# Design review: a minibinder for a nitroreductase domain-containing protein

The target is a nitroreductase domain-containing protein from Actinomycetota.

Target sequence: MRAQTAVPVHEVIATRRSPRSFDQSAMLSDTDLIAIMEAARWAPSAFNGQPWRFFIGKRGEEVFSRTLSSLIEFNQQWAQNSSALILVAAKPTRDDGSIHADYQFDCGLAVAQLVFETHSRGFVAHQMTGFDKEKARENLAMASDLVPVVAIAIGKQDLPEKLPDAMAERELAPRARKPLEEIVIAGLPQL

Starting binder sequence: RDYLEMTDEELEEYKEEIAKIRGLSDEEVEEIEEEVEEAEKRRPDGKLSKVDILMLYADGDYDYF

Modelled complex:
Amino acid sequence: MRAQTAVPVHEVIATRRSPRSFDQSAMLSDTDLIAIMEAARWAPSAFNGQPWRFFIGKRGEEVFSRTLSSLIEFNQQWAQNSSALILVAAKPTRDDGSIHADYQFDCGLAVAQLVFETHSRGFVAHQMTGFDKEKARENLAMASDLVPVVAIAIGKQDLPEKLPDAMAERELAPRARKPLEEIVIAGLPQL
Amino acid sequence: RDYLEMTDEELEEYKEEIAKIRGLSDEEVEEIEEEVEEAEKRRPDGKLSKVDILMLYADGDYDYF
Repeated sequence: MRAQTAVPVHEVIATRRSPRSFDQSAMLSDTDLIAIMEAARWAPSAFNGQPWRFFIGKRGEEVFSRTLSSLIEFNQQWAQNSSALILVAAKPTRDDGSIHADYQFDCGLAVAQLVFETHSRGFVAHQMTGFDKEKARENLAMASDLVPVVAIAIGKQDLPEKLPDAMAERELAPRARKPLEEIVIAGLPQL
Repeated sequence: RDYLEMTDEELEEYKEEIAKIRGLSDEEVEEIEEEVEEAEKRRPDGKLSKVDILMLYADGDYDYF
């Protein structure tokens, strides 16, 4: 369902959602995965610090199962049907040991770009913070200088009706956002 | 687990479990409960299902509200 906007925006922005219904038979090609990761790689970052680090597994691979088992159980039930799981981590320190204060913002830029590339290729992505960070560190043998940030399920969207009724209702519901006038504190053109 | 048939008591247990796993502070839990109240105001019948409430705890609900 298309976002309601005051003026037209890019198709990907208007149509992007975070569904939970995935086609269990759909595969993410190596080329698609590489393109999605290239979109993340080309995000801007403060001083080109590039703090983002990724653990990626397609369904059937070890990294997928290790990431899946770190999700809270509620999220495992639907995310197991995705084509790929990504655990996004950050390196919050630079090579000289100084703090990369903007690392969370920069990771957000990379994730936003990979989500849009995923969507533009006919797949969908669902970001979640409902995972056990310590379990993710252990399951993925994460280096001590990395911090888990977000987990992402990627797959081909399937029918919402394949979900339990309450989840299907949520997936079909219209999306809402605060009005522009509420989030633009100063300078919003009036028209 | 069968989240479609959870009791009120089970819902409260699952909220606490998820909050612990995610490391949510008391303030963050209160923010989620405020989101539940706001989401219920937007519904015609003034209620979220137990599954809807649990989804707010489970993943931060990047799309629903």

All structures here, and all judgments of whether an edit strengthens, weakens or preserves binding, are computed rather than measured.

## 1. Binder positions 4 and 59

Carrying p.Leu4Phe and p.Asp59Asn, the binder is predicted to bind about as well as the starting design. In a binder loop, Phe4 extends leucine's packing on target Pro164 to Ala166 and Met167. Neutral Asn59 gives up a salt bridge with target Arg20 and hydrogen-bonds to Thr129 instead. Gains and losses may cancel, and the starting sequence remains the working design.

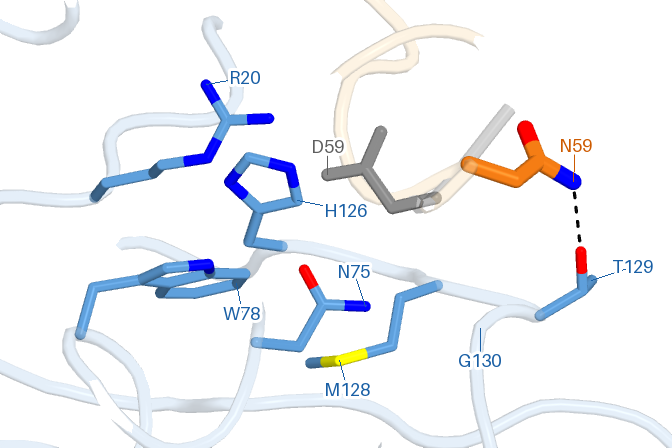
The p.Asp59Asn edit, with the old side chain gray, the new one orange and target residues, including Arg20 and Thr129, blue. These views use one predicted model apiece and draw its polar contacts as dashes; the text follows the consensus of the predictions, so the two can differ.

## 2. Binder positions 4 and 55

Following p.Leu4Tyr and p.Met55Tyr, this candidate is expected to bind less tightly. Its modelled placement is too uncertain to show new contacts. Met55, in the binder's third helix, ordinarily lies against target Arg20, Phe74, Met167 and Arg170. A rigid ring may fit there less well than flexible methionine, though Tyr4 could also be responsible. Neither edit is kept.

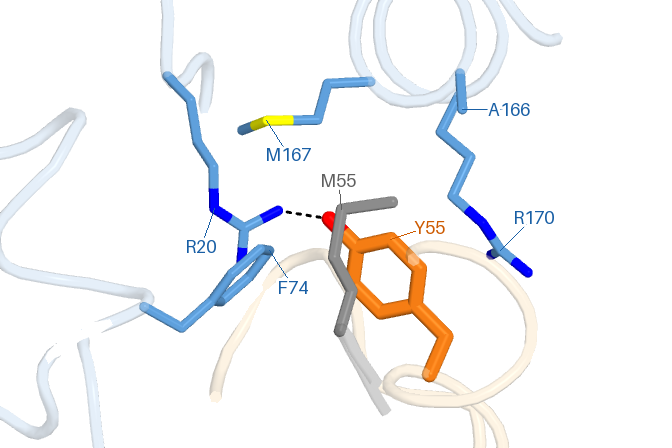
The p.Met55Tyr edit with target Arg20, Phe74, Met167 and Arg170.

## 3. Binder positions 61 and 64

The p.Asp61Tyr and p.Tyr64Phe edits are predicted to help binding. Both sit in the binder's C-terminal loop. Asp61 only grazes target Arg170, whereas Tyr61 packs on Gln127, Met128, Thr129 and Val150, displacing binder Tyr62 from Gln127. Phe64 preserves the packing on target Arg170. The newly covered surface suggests a role for Tyr61, although the edits are not separated. This candidate becomes the working design.

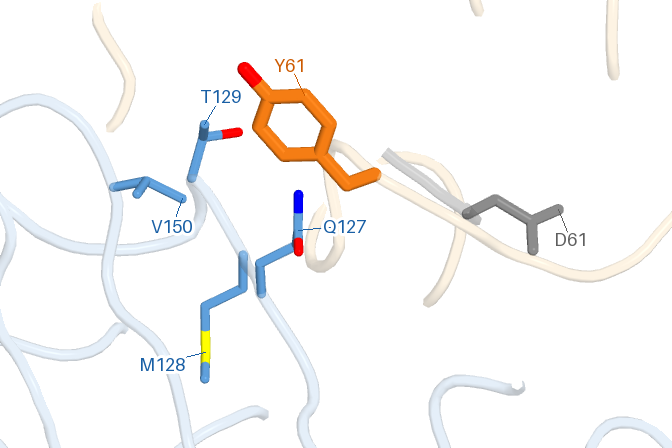
The p.Asp61Tyr edit with target Gln127, Met128, Thr129 and Val150, the old binder overlaid on the new pose.

## 4. Binder positions 3 and 21

In the candidate with p.Tyr3Phe and p.Ile21Ala, predicted recognition of the target improves. Phe3 loses tyrosine's hydrogen bond to target Glu73 but still packs on Glu73, Phe74 and Gln77. In the first helix, Ala21 leaves target Ile72, stays against Asp132 and gains a backbone hydrogen bond with Lys133. Binder Tyr14 also engages target Phe74, so trimming these side chains may let the helix settle more closely. Both edits are carried forward.

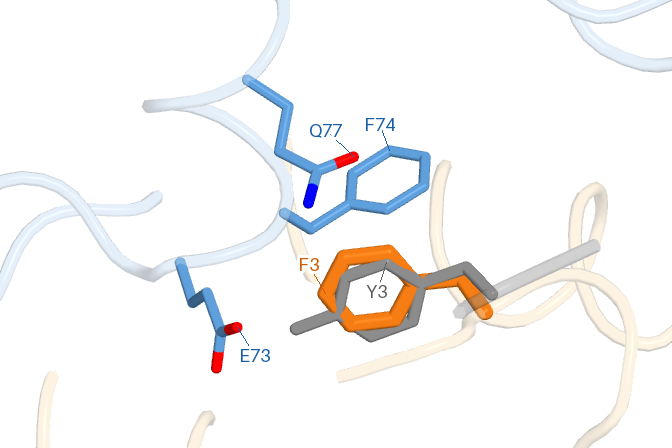
The p.Tyr3Phe edit with target Glu73, Phe74 and Gln77.

## 5. Binder positions 4 and 64

Once p.Leu4Glu and p.Phe64Tyr are in the sequence, computed affinity is higher. Glu4 abandons leucine's packing on target Pro164 and merely brushes Ala166. The restored hydroxyl of Tyr64 hydrogen-bonds to target Arg20, while its ring packs on Arg170 and Ala173. That bond is a plausible contributor, but a polar residue may also suit the largely exposed position 4. The working design takes both edits.

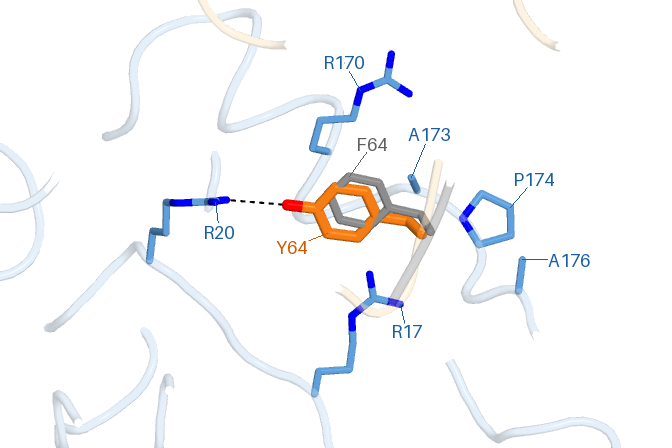
The p.Phe64Tyr edit with target Arg20, Arg170 and Ala173.

## 6. Binder positions 52 and 58

Predicted affinity after p.Asp52Glu and p.Ala58Pro is sharply reduced. Both lie in the third helix. The longer Glu52 loses aspartate's salt bridge with target Arg170 and brings its negative charge near Glu169. Pro58 keeps a backbone hydrogen bond with target Gly130 but trades contacts with Phe74 and Asn75 for packing on Ile72. Misplaced charge, proline's strain on the helix, or both could explain the drop. The working design stands.

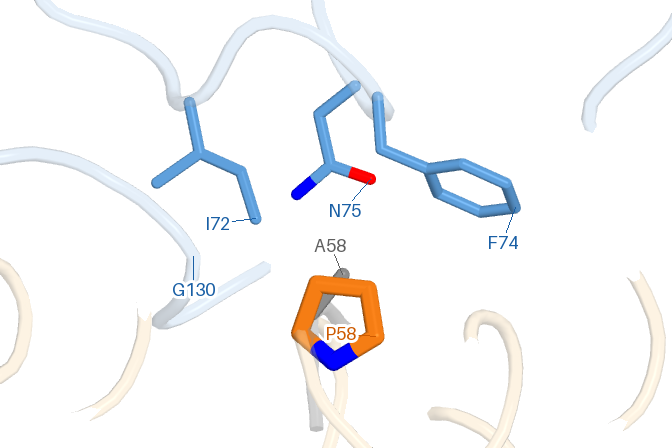
The p.Ala58Pro edit with target Ile72, Phe74, Asn75 and Gly130.

## 7. Binder positions 22 and 54

Carrying p.Arg22Ala and p.Leu54Phe, the candidate is predicted to be a much weaker binder than the working design. Arg22, in the first helix, hydrogen-bonds to target Thr129 and packs on Thr129 and Gly130; alanine retains only the backbone bond to Lys133. Phe54 meets target Phe74 as leucine does, but binder Val51 loses that contact, which may indicate crowding. Either edit could be costly, and both are dropped.

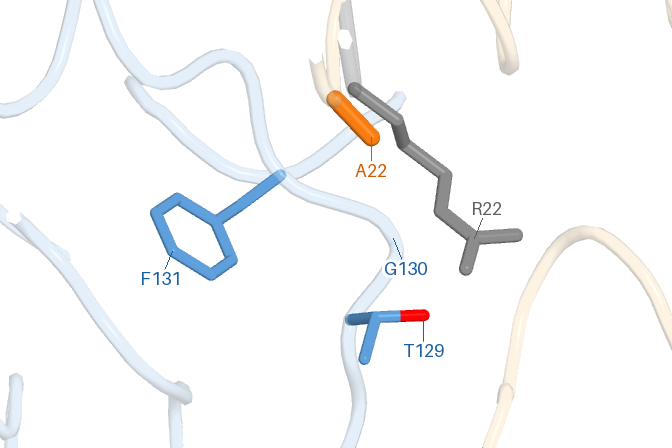
The p.Arg22Ala edit with target Thr129, Gly130 and Phe131.

## 8. Binder positions 1 and 61

Following p.Arg1Ser and p.Tyr61Val, the binder is expected to hold the target far less tightly. At the N-terminus, Ser1 replaces a salt bridge to target Glu73 with a hydrogen bond. Val61 lacks tyrosine's reach to target Gln127 and Thr129, only skimming Arg20 and His126. Binder Tyr64 also loses its bond to target Arg20. The result fits a need for a large ring at 61, though the lost charge may matter too. Neither edit stays.

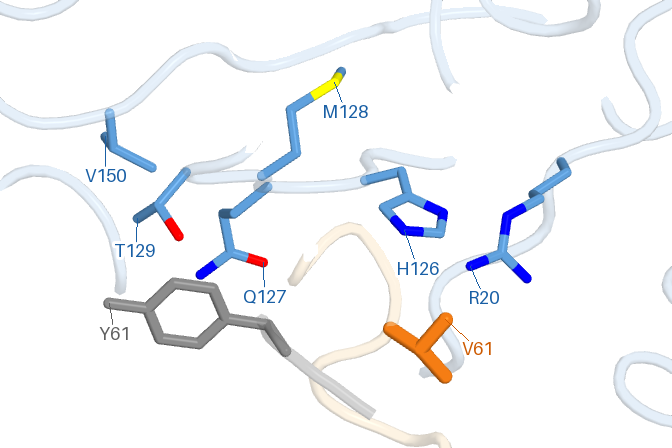
The p.Tyr61Val edit with target Arg20, His126, Gln127 and Thr129.

## 9. Binder positions 14 and 52

The p.Tyr14Phe and p.Asp52Asn edits hurt predicted binding severely. Tyr14, in the first helix, packs on target Phe74 and hydrogen-bonds to its backbone, while Phe14 makes no lasting contact. Asn52 resembles aspartate in shape but lacks the charge for a salt bridge with target Arg170. Both replacements at 52 lose this bridge in poorly faring candidates, suggesting that length and charge each matter. The working design is unchanged.

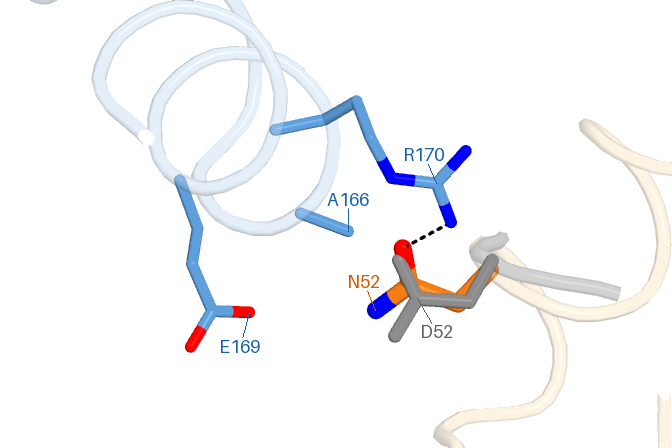
The p.Asp52Asn edit with target Ala166, Glu169 and Arg170.

## 10. Binder positions 22 and 64

With p.Arg22His and p.Tyr64Glu, modelled recognition is poorer than in the working design. His22 preserves arginine's hydrogen bonds to target Thr129 and Lys133 but no longer packs on Gly130. Glu64 forms a salt bridge with target Arg20 at the expense of the ring's packing on Arg170 and Ala173. The new charge pair apparently does not repay the lost packing, and both edits are set aside.

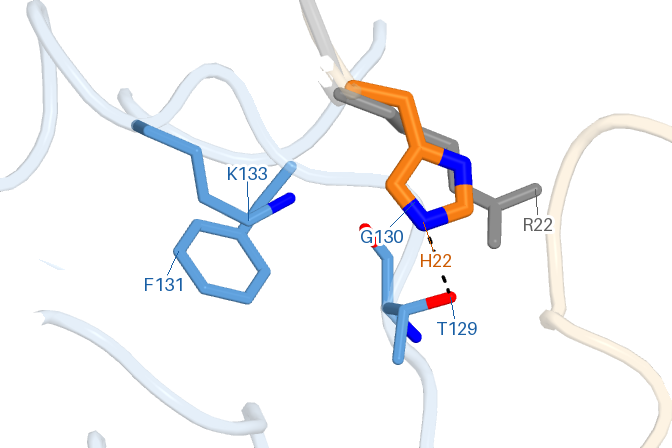
The p.Arg22His edit with target Thr129, Gly130 and Lys133.

## 11. Binder positions 14 and 62

Once p.Tyr14Phe and p.Tyr62Phe are present, predicted affinity is lower. This time Phe14 packs on target Phe74, but without a hydroxyl it cannot bond to the backbone. Loop position 62 hardly meets the target with either ring. Since both candidates carrying Phe14 decline, the Tyr14 hydroxyl probably matters. The working design keeps both tyrosines.

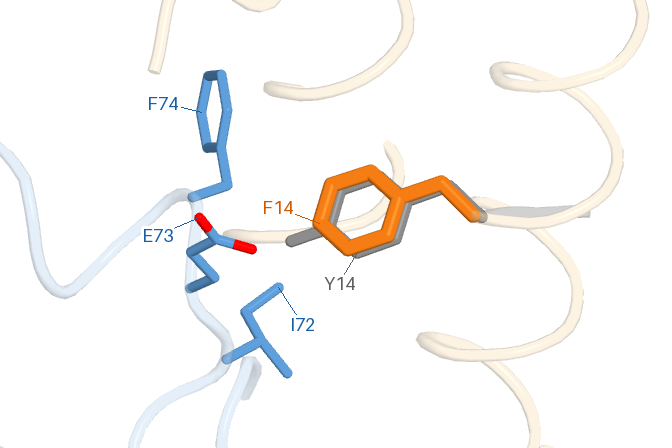
The p.Tyr14Phe edit with target Ile72, Glu73 and Phe74.

## 12. Binder positions 54 and 60

Computed affinity after p.Leu54Ile and p.Gly60Glu is essentially unchanged. Ile54, the same size as leucine, maintains the packing on target Phe74. In the following loop, Gly60 only grazes target Thr129, and Glu60 finds no steady partner. Both edits appear tolerated, but neither is adopted.

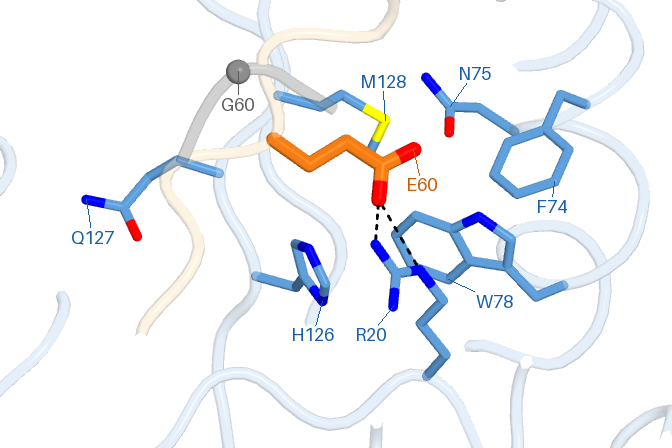
The p.Gly60Glu edit with target Arg20, Asn75, Trp78 and His126.

## 13. Binder positions 49 and 54

Carrying p.Ser49Ala and p.Leu54Phe, the candidate is probably a far weaker binder. Loop residue 49 loses a marginal contact with target Ala166, Phe54 still packs on target Phe74, and binder Arg43 loses its salt bridge with target Glu169. These contacts do not readily explain so large a drop. Both Phe54 candidates fare badly while Ile54 is tolerated, hinting that the ring is too bulky. The edits are discarded.

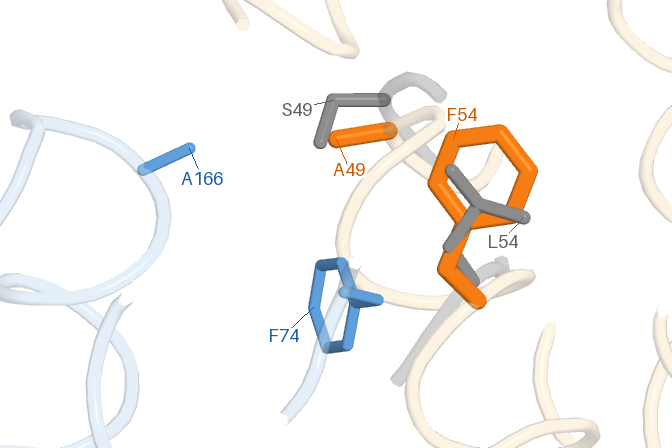
The p.Leu54Phe and p.Ser49Ala edits with target Phe74 and Ala166.

## 14. Binder positions 43 and 59

Following p.Arg43Leu and p.Asp59Gly, the binder is expected to bind about as tightly as the working design. In its loop, Leu43 sheds both arginine's salt bridge with target Glu169 and its unfavorable proximity to Arg170. Gly59 loses the bonds to target Arg20 and His126 but keeps backbone hydrogen bonds with Thr129. Together with the Asn59 result, this suggests the backbone matters more than the charge here. The working design stays as it is.

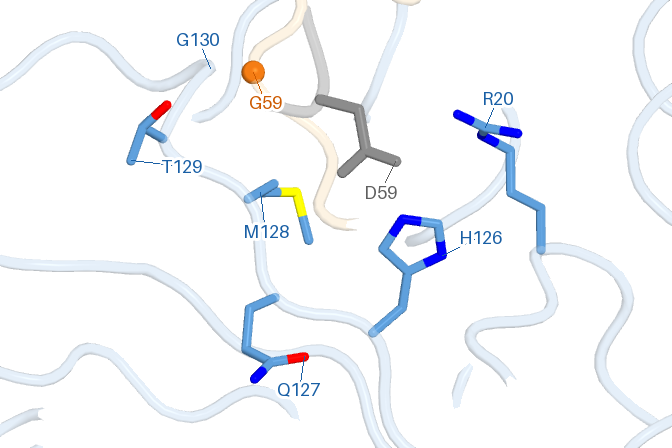
The p.Asp59Gly edit with target Arg20, His126 and Thr129.

## 15. Binder positions 58 and 62

The p.Ala58Gly and p.Tyr62Leu edits help binding in the prediction. Gly58 gives up contacts with target Phe74 and Asn75 but retains the backbone bond with Gly130. Leu62, like tyrosine, stays at the fringe of the interface. Elsewhere, binder Glu4 packs on target Ala166, and binder Tyr14 adds a bond to the backbone of target Glu73. A small repositioning may be responsible, since the edited residues' own contacts do not explain the gain. Both edits are kept.

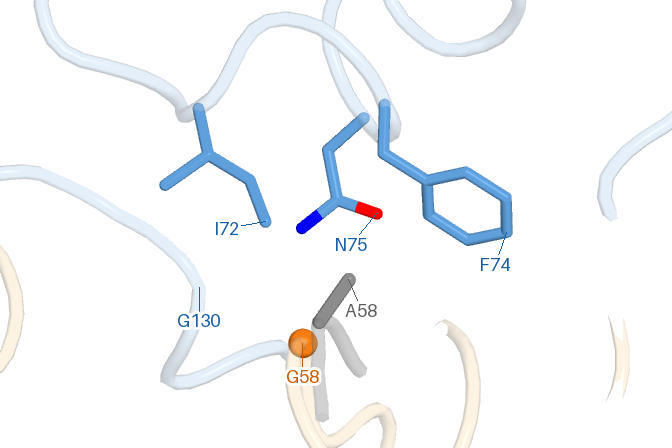
The p.Ala58Gly edit with target Ile72, Phe74, Asn75 and Gly130.

## The resulting design

Candidate 15 is the best overall, with a confidently modelled interface and much stronger predicted binding than the start. It carries p.Tyr3Phe, p.Leu4Glu, p.Ile21Ala, p.Ala58Gly, p.Asp61Tyr and p.Tyr62Leu.

Final sequence: RDFEEMTDEELEEYKEEIAKARGLSDEEVEEIEEEVEEAEKRRPDGKLSKVDILMLYGDGYLDYF

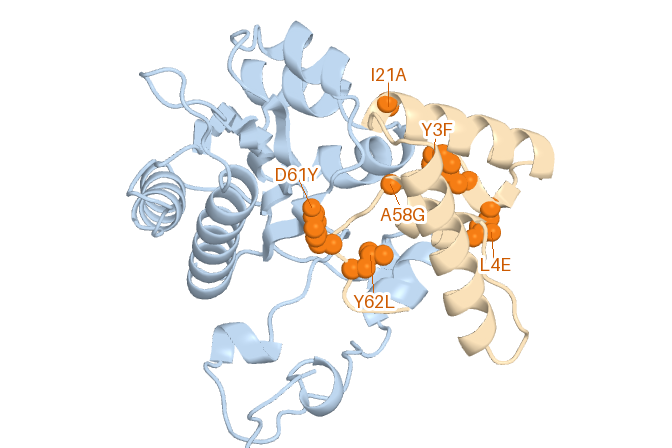
The final complex, with the target pale blue, the binder pale orange and side chains that differ from the start as orange spheres.

## What the predictions favor

Because every candidate pairs edits, preferences at single positions are inferences. Around target Phe74, the predictions favor hydrophobic packing from binder Phe3, Val51, Met55 and a leucine or isoleucine at 54, with Tyr14 bonding to the target backbone. Along target Gln127 to Lys133, they favor a large aromatic at binder position 61, arginine at 22, small residues at 21 and 58, and backbone hydrogen bonds from 59.

The target's arginines are best met by a short acid at binder position 52 for Arg170, and by Tyr64, whose hydroxyl reaches Arg20 while its ring covers Arg170. Binder Asp63, never varied, pairs with target Arg16 and Arg177. Binder positions 43, 59 and 60 appear more permissive.

The predictions argue against rings at binder positions 54 and, less certainly, 55, as well as proline at 58, glutamate at 64, removing the Tyr14 hydroxyl, shortening Arg22 or Tyr61, and lengthening or neutralizing Asp52.